Designing a minibinder for a DUF370 protein

An isoleucine on an exposed strand sat at the heart of this site, on a DUF370 domain-containing protein from Bacilli. The structures and binding effects described here were all computed, and none was measured.

Target: MFIHLGGDTVVSLKDVIVILNFDLDGHLTVTQEFLAYCQSKRQVVYISEETPKTVIVTKDKVYYSPISSITLKRRAMLTPGFENGIEINGD

Starting binder, 92 residues: GNEEEYSELIDVLTKLIDELQKSEDKDEEIKDAIEILKVILKLLKENGSSVAVFVSARTFKKILKKASPEGQKLFDKFIKLMEKFAFIIEEQ

This is the structural model for those sequences.
Amino acid sequence: MFIHLGGDTVVSLKDVIVILNFDLDGHLTVTQEFLAYCQSKRQVVYISEETPKTVIVTKDKVYYSPISSITLKRRAMLTPGFENGIEINGD
Amino acid sequence: GNEEEYSELIDVLTKLIDELQKSEDKDEEIKDAIEILKVILKLLKENGSSVAVFVSARTFKKILKKASPEGQKLFDKFIKLMEKFAFIIEEQ
Repeated sequence: MFIHLGGDTVVSLKDVIVILNFDLDGHLTVTQEFLAYCQSKRQVVYISEETPKTVIVTKDKVYYSPISSITLKRRAMLTPGFENGIEINGD
Repeated sequence: GNEEEYSELIDVLTKLIDELQKSEDKDEEIKDAIEILKVILKLLKENGSSVAVFVSARTFKKILKKASPEGQKLFDKFIKLMEKFAFIIEEQ
């Protein structure tokens, strides 16, 4: 089951750990430290040259996506993977 | 209402991090999970209900299979509370 992060990039939903909103106005000092930590252990992938809106963390990679975190959540819930209560099973 | 449940979410997440830290020296995946959870905790505390944080319950649970039974119970409770705020990208 895959989620589209923008451009030509898709990831397996089973590999996603967390999706974080990148554009928090808190002048992301904590987020900068966290991003540095993630990048020290992971391959960095920028989806586009646009300013990122969302950080997607997997075991092996950190993706910077121009697509909002709410939009990505909506895509994950609509992906054909037979989520509980979604159209695919009729529950 | 919502502020009481949000306070419970913060409390449960804090306890989860504390429990996982008891075994972090044993496993790099647990250590990594702790750092991610710490950022989630900070974002939830600083931004209230306006935070857009989404957690994969299935993927986190896979990592936390190595945690103590208490850690796994706290994680399950954390996920249930996150579901109330629509912070989850997967269901069980």

That isoleucine was the target's I17. The binder paired its own strand with target I17, I19 and N21, and laid its second helix against target F34 and Y37. Its third helix also met target I17, while its tail reached toward target K73. Each mutant was built on the best design so far, called the baseline.

1. F60A/I63V shortened two residues in the third helix, where F60 had packed against target I17 and I63 had grazed it. Predicted binding deteriorated sharply versus the baseline. No reliable pose emerged, perhaps because the smaller side chains left that isoleucine poorly covered.

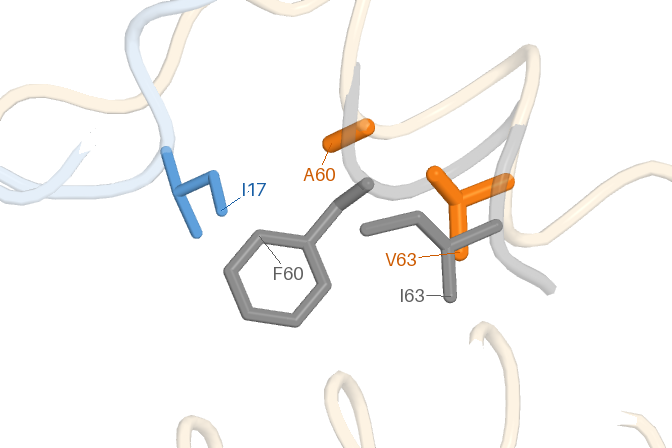
F60A/I63V beside target I17, with old side chains in gray, new ones in orange and target residues in blue. These views use one predicted model apiece and draw its polar contacts as dashes; the text counts only contacts that most of the models share.

2. The next change was E35G/F60N, at residues that had rested on target Y37 and I17, respectively. The computed outcome was a steep decline. Again the complex could not be modelled with confidence. Glycine can loosen a helix and asparagine is a poor partner for isoleucine, so either could have been responsible.

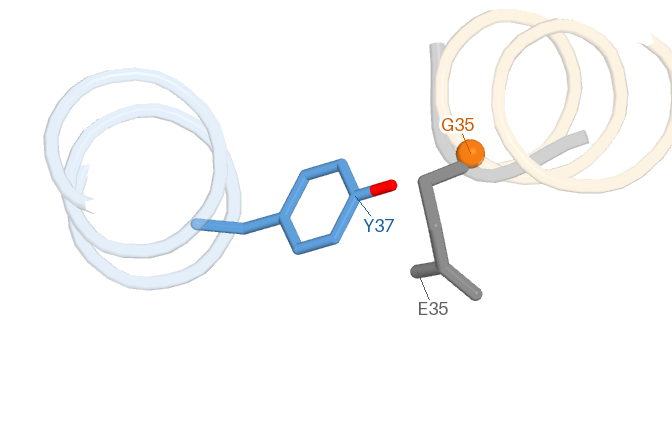
E35G beside target Y37.

3. L43M/F60M/I89L exchanged hydrophobic residues that had brushed target L20, packed on I17 and packed on I19, respectively. The predicted result was an improvement, and this mutant became the baseline. M43 settled against target L20, M60 kept the I17 contact, and L89 touched both I19 and K73. Reshaping the side chains while keeping them greasy may have improved the fit, though no single replacement could be credited.

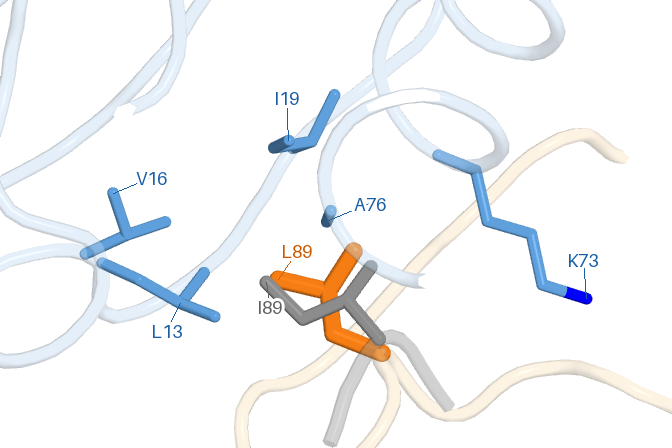
I89L among target L13, V16, I19, K73 and A76.

4. K31E/L89S/E90V altered K31, which had skimmed target Y37, and two tail residues: L89, on target I19 and K73, and E90, on M77. Binding was expected to decrease relative to the baseline. The pose shifted, E31 and S89 made only glancing contacts, and V90 found no steady partner. Losing the leucine's hydrophobic packing was a plausible cause.

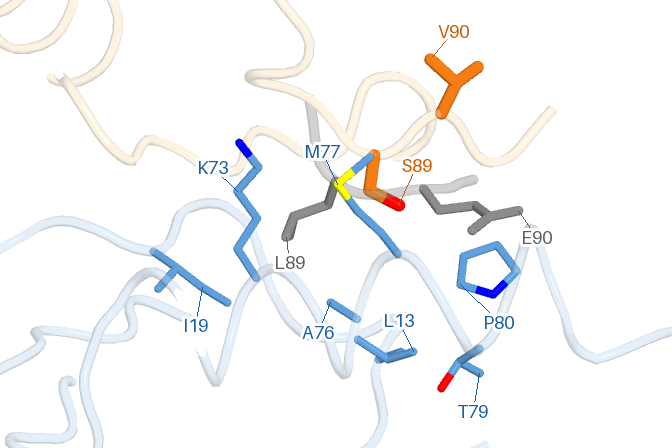
L89S/E90V near target L13, I19, K73, A76 and M77.

5. In D32W/S56M, the old D32 had hydrogen-bonded to target Y37 and formed a salt bridge with R42, while S56 had bonded to the V16 and I17 backbone. The modelled grip was looser than before. W32 spread across target F34, Y37 and V57, and M56 reached L13, but the pose moved and the salt bridge and V16 bond disappeared. The added bulk apparently did not repay the lost polar interactions.

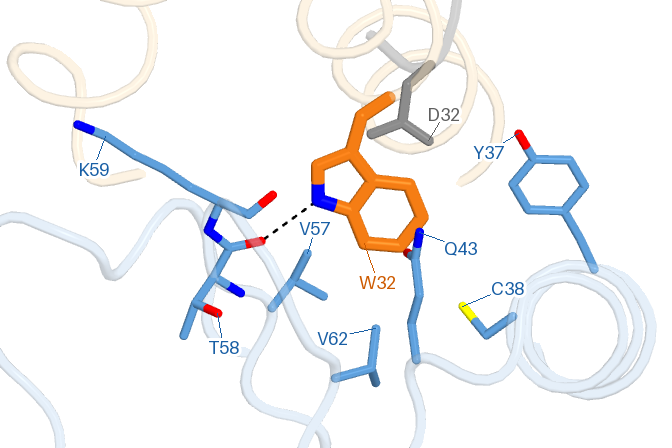
D32W among target Y37, C38, V57, K59 and V62.

6. A52Q/F54Y changed the binder's strand, where A52 had paired with target N21, and F54 had paired with I19 while packing on S69, I70 and K73. Predicted binding went up, giving a new baseline. Both backbone pairings survived a shift in pose. Q52 added a hydrogen bond to target S69, which may have helped, and Y54 kept an aromatic ring against I19, S69 and K73.

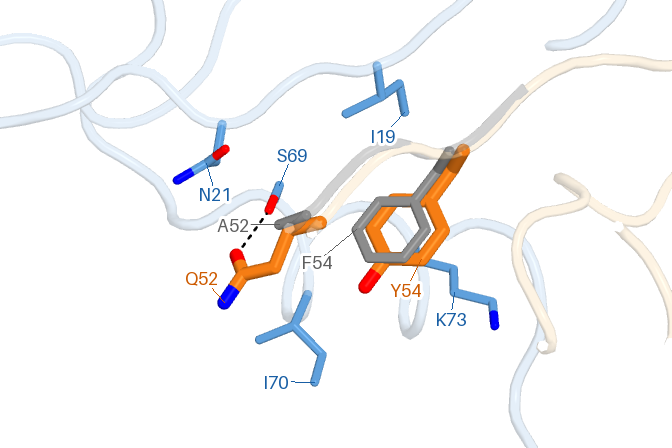
A52Q/F54Y beside target I19, N21, S69, I70 and K73.

7. Y54D/A86V replaced that ring, along with a tail alanine whose backbone had bonded to target K73. Computed binding fell far below the baseline. D54 formed a salt bridge with target K73 but lost S69, and V86 had no lasting contact in the shifted pose. A new charge pair seemed a poor substitute for what was removed.

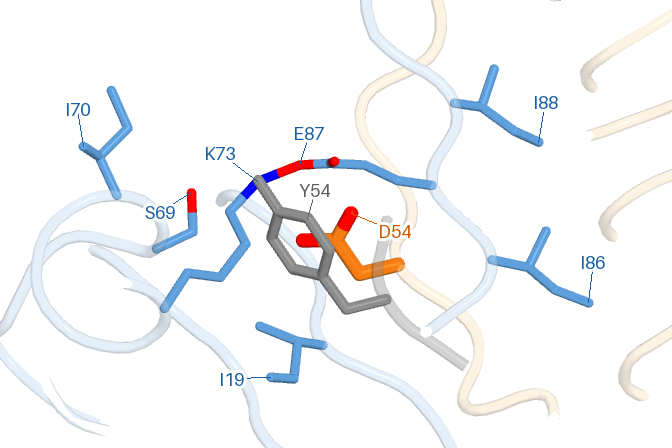
Y54D near target I19, S69, I70 and K73.

8. Next came E29N/L89S. In the baseline, E29 had formed a salt bridge with target K59, and L89 had nestled among target L13, V16, I19 and A76. The predicted outcome was a large decline. Neither new residue held a steady contact, and binder I36 and M60 slipped off target I17. Removing a charge pair and a hydrophobic anchor together probably let the binder drift.

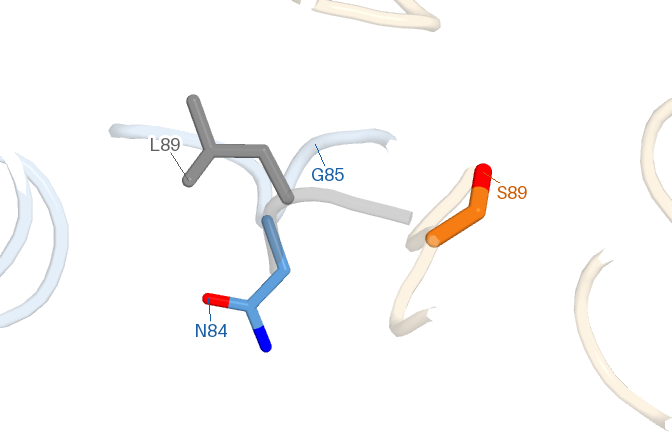
L89S near target N84 and G85, with the old binder laid onto the new pose.

9. E35Y/I36V acted on the second helix, where E35 had lain against target F34 and Y37, and I36 against I17, V18 and F34. The modelled result was a loss of binding. Y35 kept only target Y37, while V36 retained the isoleucine's partners. The shorter valine may have filled the space less well, but the contacts did not settle the cause.

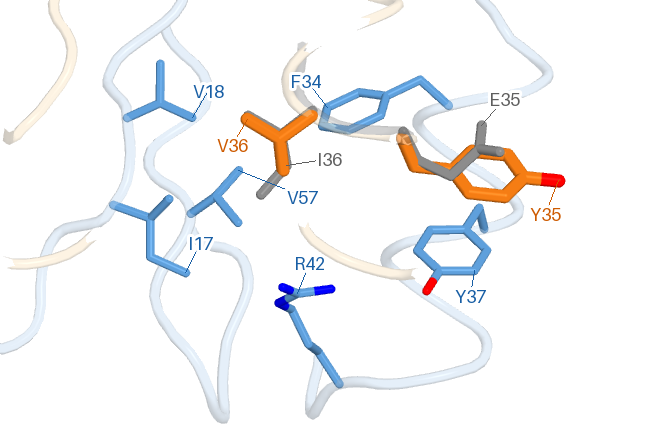
E35Y/I36V among target I17, V18, F34 and Y37.

10. I40Y/Q52N/A86E involved I40, lightly touching target V18; Q52, bonded to target N21 and S69; and A86, bonded to target K73. Binding was expected to drop greatly. The pose shifted and Y40 found no stable partner, although E86 preserved the backbone bond. N52 still paired with target N21 but lost S69, perhaps because asparagine is one carbon shorter than glutamine.

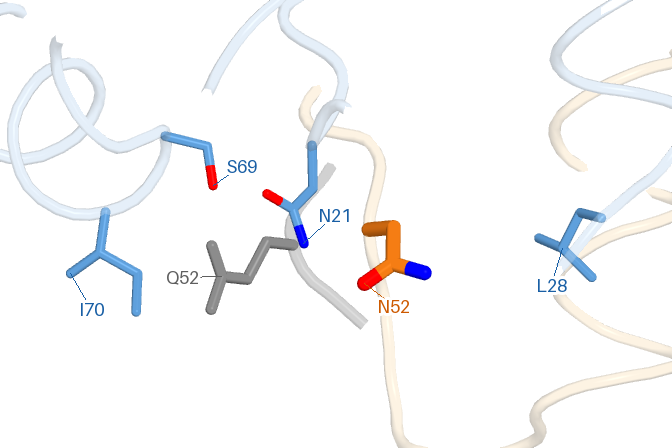
Q52N near target N21, L28, S69 and I70.

11. I88Y/L89S changed the tail, where I88 had brushed target K73 and M77, and L89 had filled the patch around target I19. The predicted grip was much looser. Y88 lay against target N84, G85 and I86 in an altered pose, and S89 held nothing steadily. Every mutant carrying this serine had now fared worse, suggesting a need for a hydrophobic side chain, although it was never tested alone.

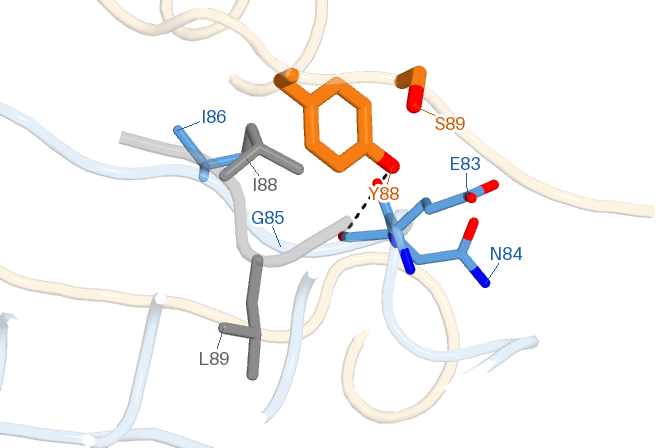
I88Y/L89S near target E83, N84, G85 and I86, with the old binder laid onto the new pose.

12. Y54D/E90M replaced the ring on target I19, S69 and K73, and a glutamate that had grazed target L13 and A76. Computed binding went down steeply. M90 gained packing on target M77, while D54 again bridged to K73 but no longer packed on I19 or S69. A second large loss with aspartate suggested that this spot favored a broad ring over a small charge.

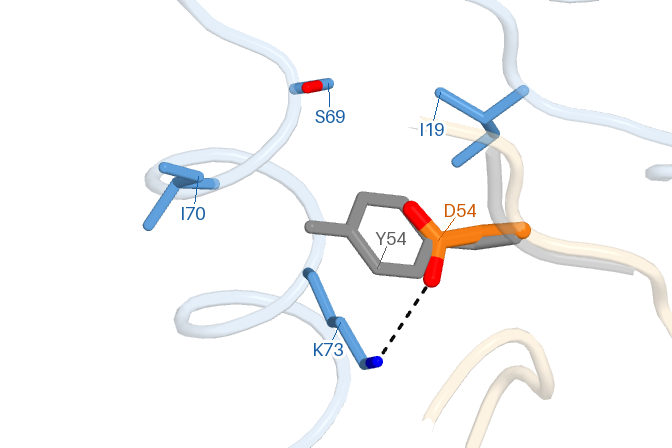
Y54D beside target I19, S69, I70 and K73.

13. V39Y/K42Y/Y54F put new rings where V39 had touched target F34, K42 had touched V30, and Y54 had covered I19, S69 and K73. Predicted binding deteriorated versus the baseline. Y39 gained contacts, including a hydrogen bond to target T31, and Y42 stayed on V30. However, the pose moved, F54 left target S69 and K73, and Q52 lost its bond to S69. The bulkier helix may have pulled the strand out of place.

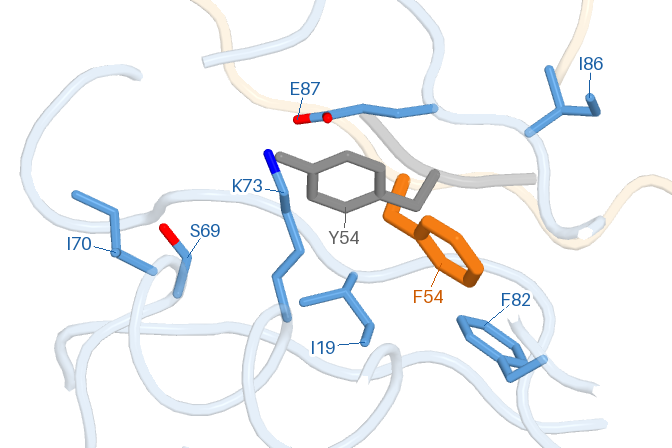
Y54F near target I19, S69, K73, F82, I86 and E87.

14. The change K31V/V39W/I40K fell within the second helix, where V39 had packed on target F34, and K31 and I40 had skimmed Y37 and V18. The computed outcome was a severe decline. W39 reached target V18, L20, V30 and F34, V31 still grazed Y37, and K40 had no steady partner. Binder I36 lost target V18 as the pose shifted. Crowding at position 39, or a charge in a hydrophobic setting at 40, could explain this.

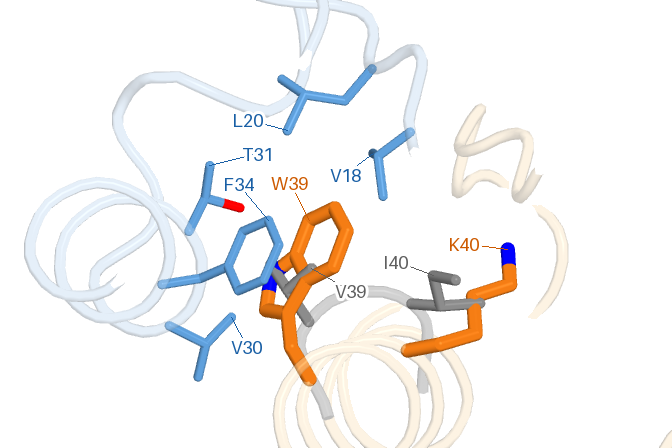
V39W/I40K among target V18, L20, V30, T31 and F34.

15. S56N/E90P altered two loop residues: S56, paired with the backbone of target I17, and E90, loosely touching target L13 and A76. The predicted result was better binding, and this mutant became the baseline. In a shifted pose, N56 kept the pairing and added hydrogen bonds to the backbone of target L13 and V16. P90 packed on target A76 and M77, and binder Q92 reached target M1. The amide's bonds, a stiffer tail, or both may have helped.

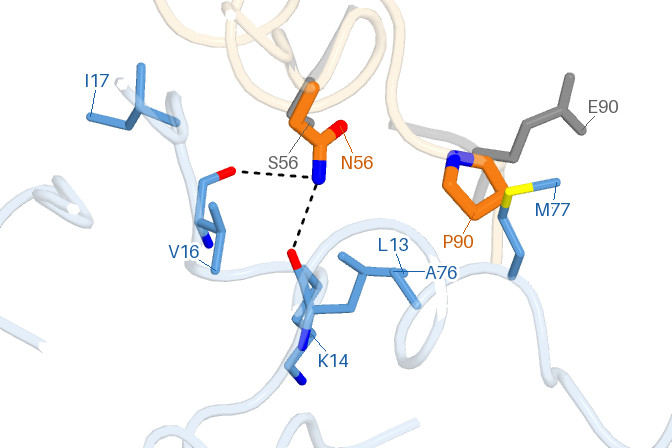
S56N/E90P among target L13, K14, V16, I17, A76 and M77.

16. E35G/K42P replaced helix residues that had packed on target Y37 and T31, respectively. Binding was expected to fall far below the baseline. G35 hardly reached target Y37, P42 made no steady contact, and binder M43 lost target T29. Glycine and proline both tend to disrupt helices, which probably weakened this face of the binder.

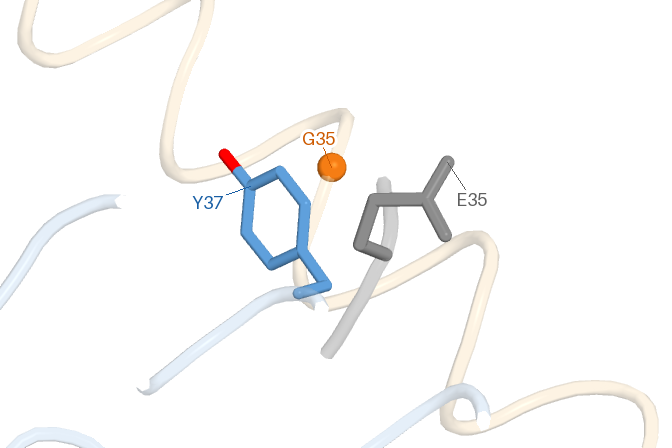
E35G beside target Y37.

The best design was mutant 15, carrying L43M/A52Q/F54Y/S56N/F60M/I89L/E90P. Its predicted binding was far better than that of the starting design, and its interface was modelled with confidence.

Final binder: GNEEEYSELIDVLTKLIDELQKSEDKDEEIKDAIEILKVILKMLKENGSSVQVYVNARTMKKILKKASPEGQKLFDKFIKLMEKFAFILPEQ

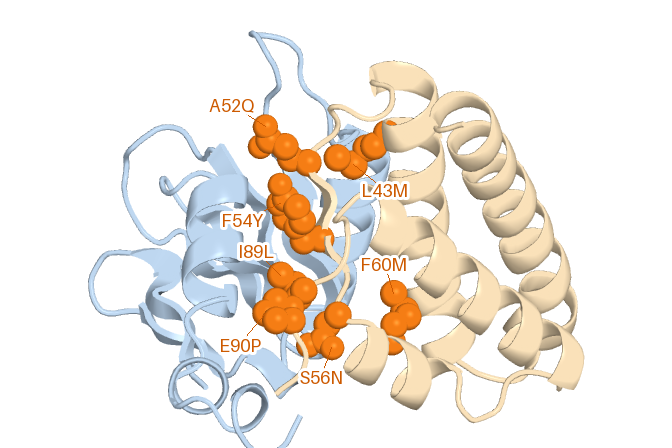
The final complex, with the target in pale blue, the binder in pale orange and side chains that differ from the start as orange spheres.

For this target, the predictions favored a binder strand paired with target I17, I19 and N21. They favored glutamine at binder position 52 to reach target S69, an aromatic ring at 54 against target I19 and K73, and asparagine at 56 to bond with the target backbone. Hydrophobic side chains covered the surrounding surface: binder I36, M60 and I63 on target I17, V39 on F34, M43 on L20, L89 on I19, and P90 on A76 and M77. At the edge, the acidic binder residues E29 and D32 paired with target K59 and R42.

The predictions disfavored mutants with small or polar residues at binder positions 60 and 89, aspartate at 54, large rings at 32, 35, 39 or 40, and glycine or proline in the second helix. Because replacements always came in groups, these preferences remain inferences, with the most support for those that recurred.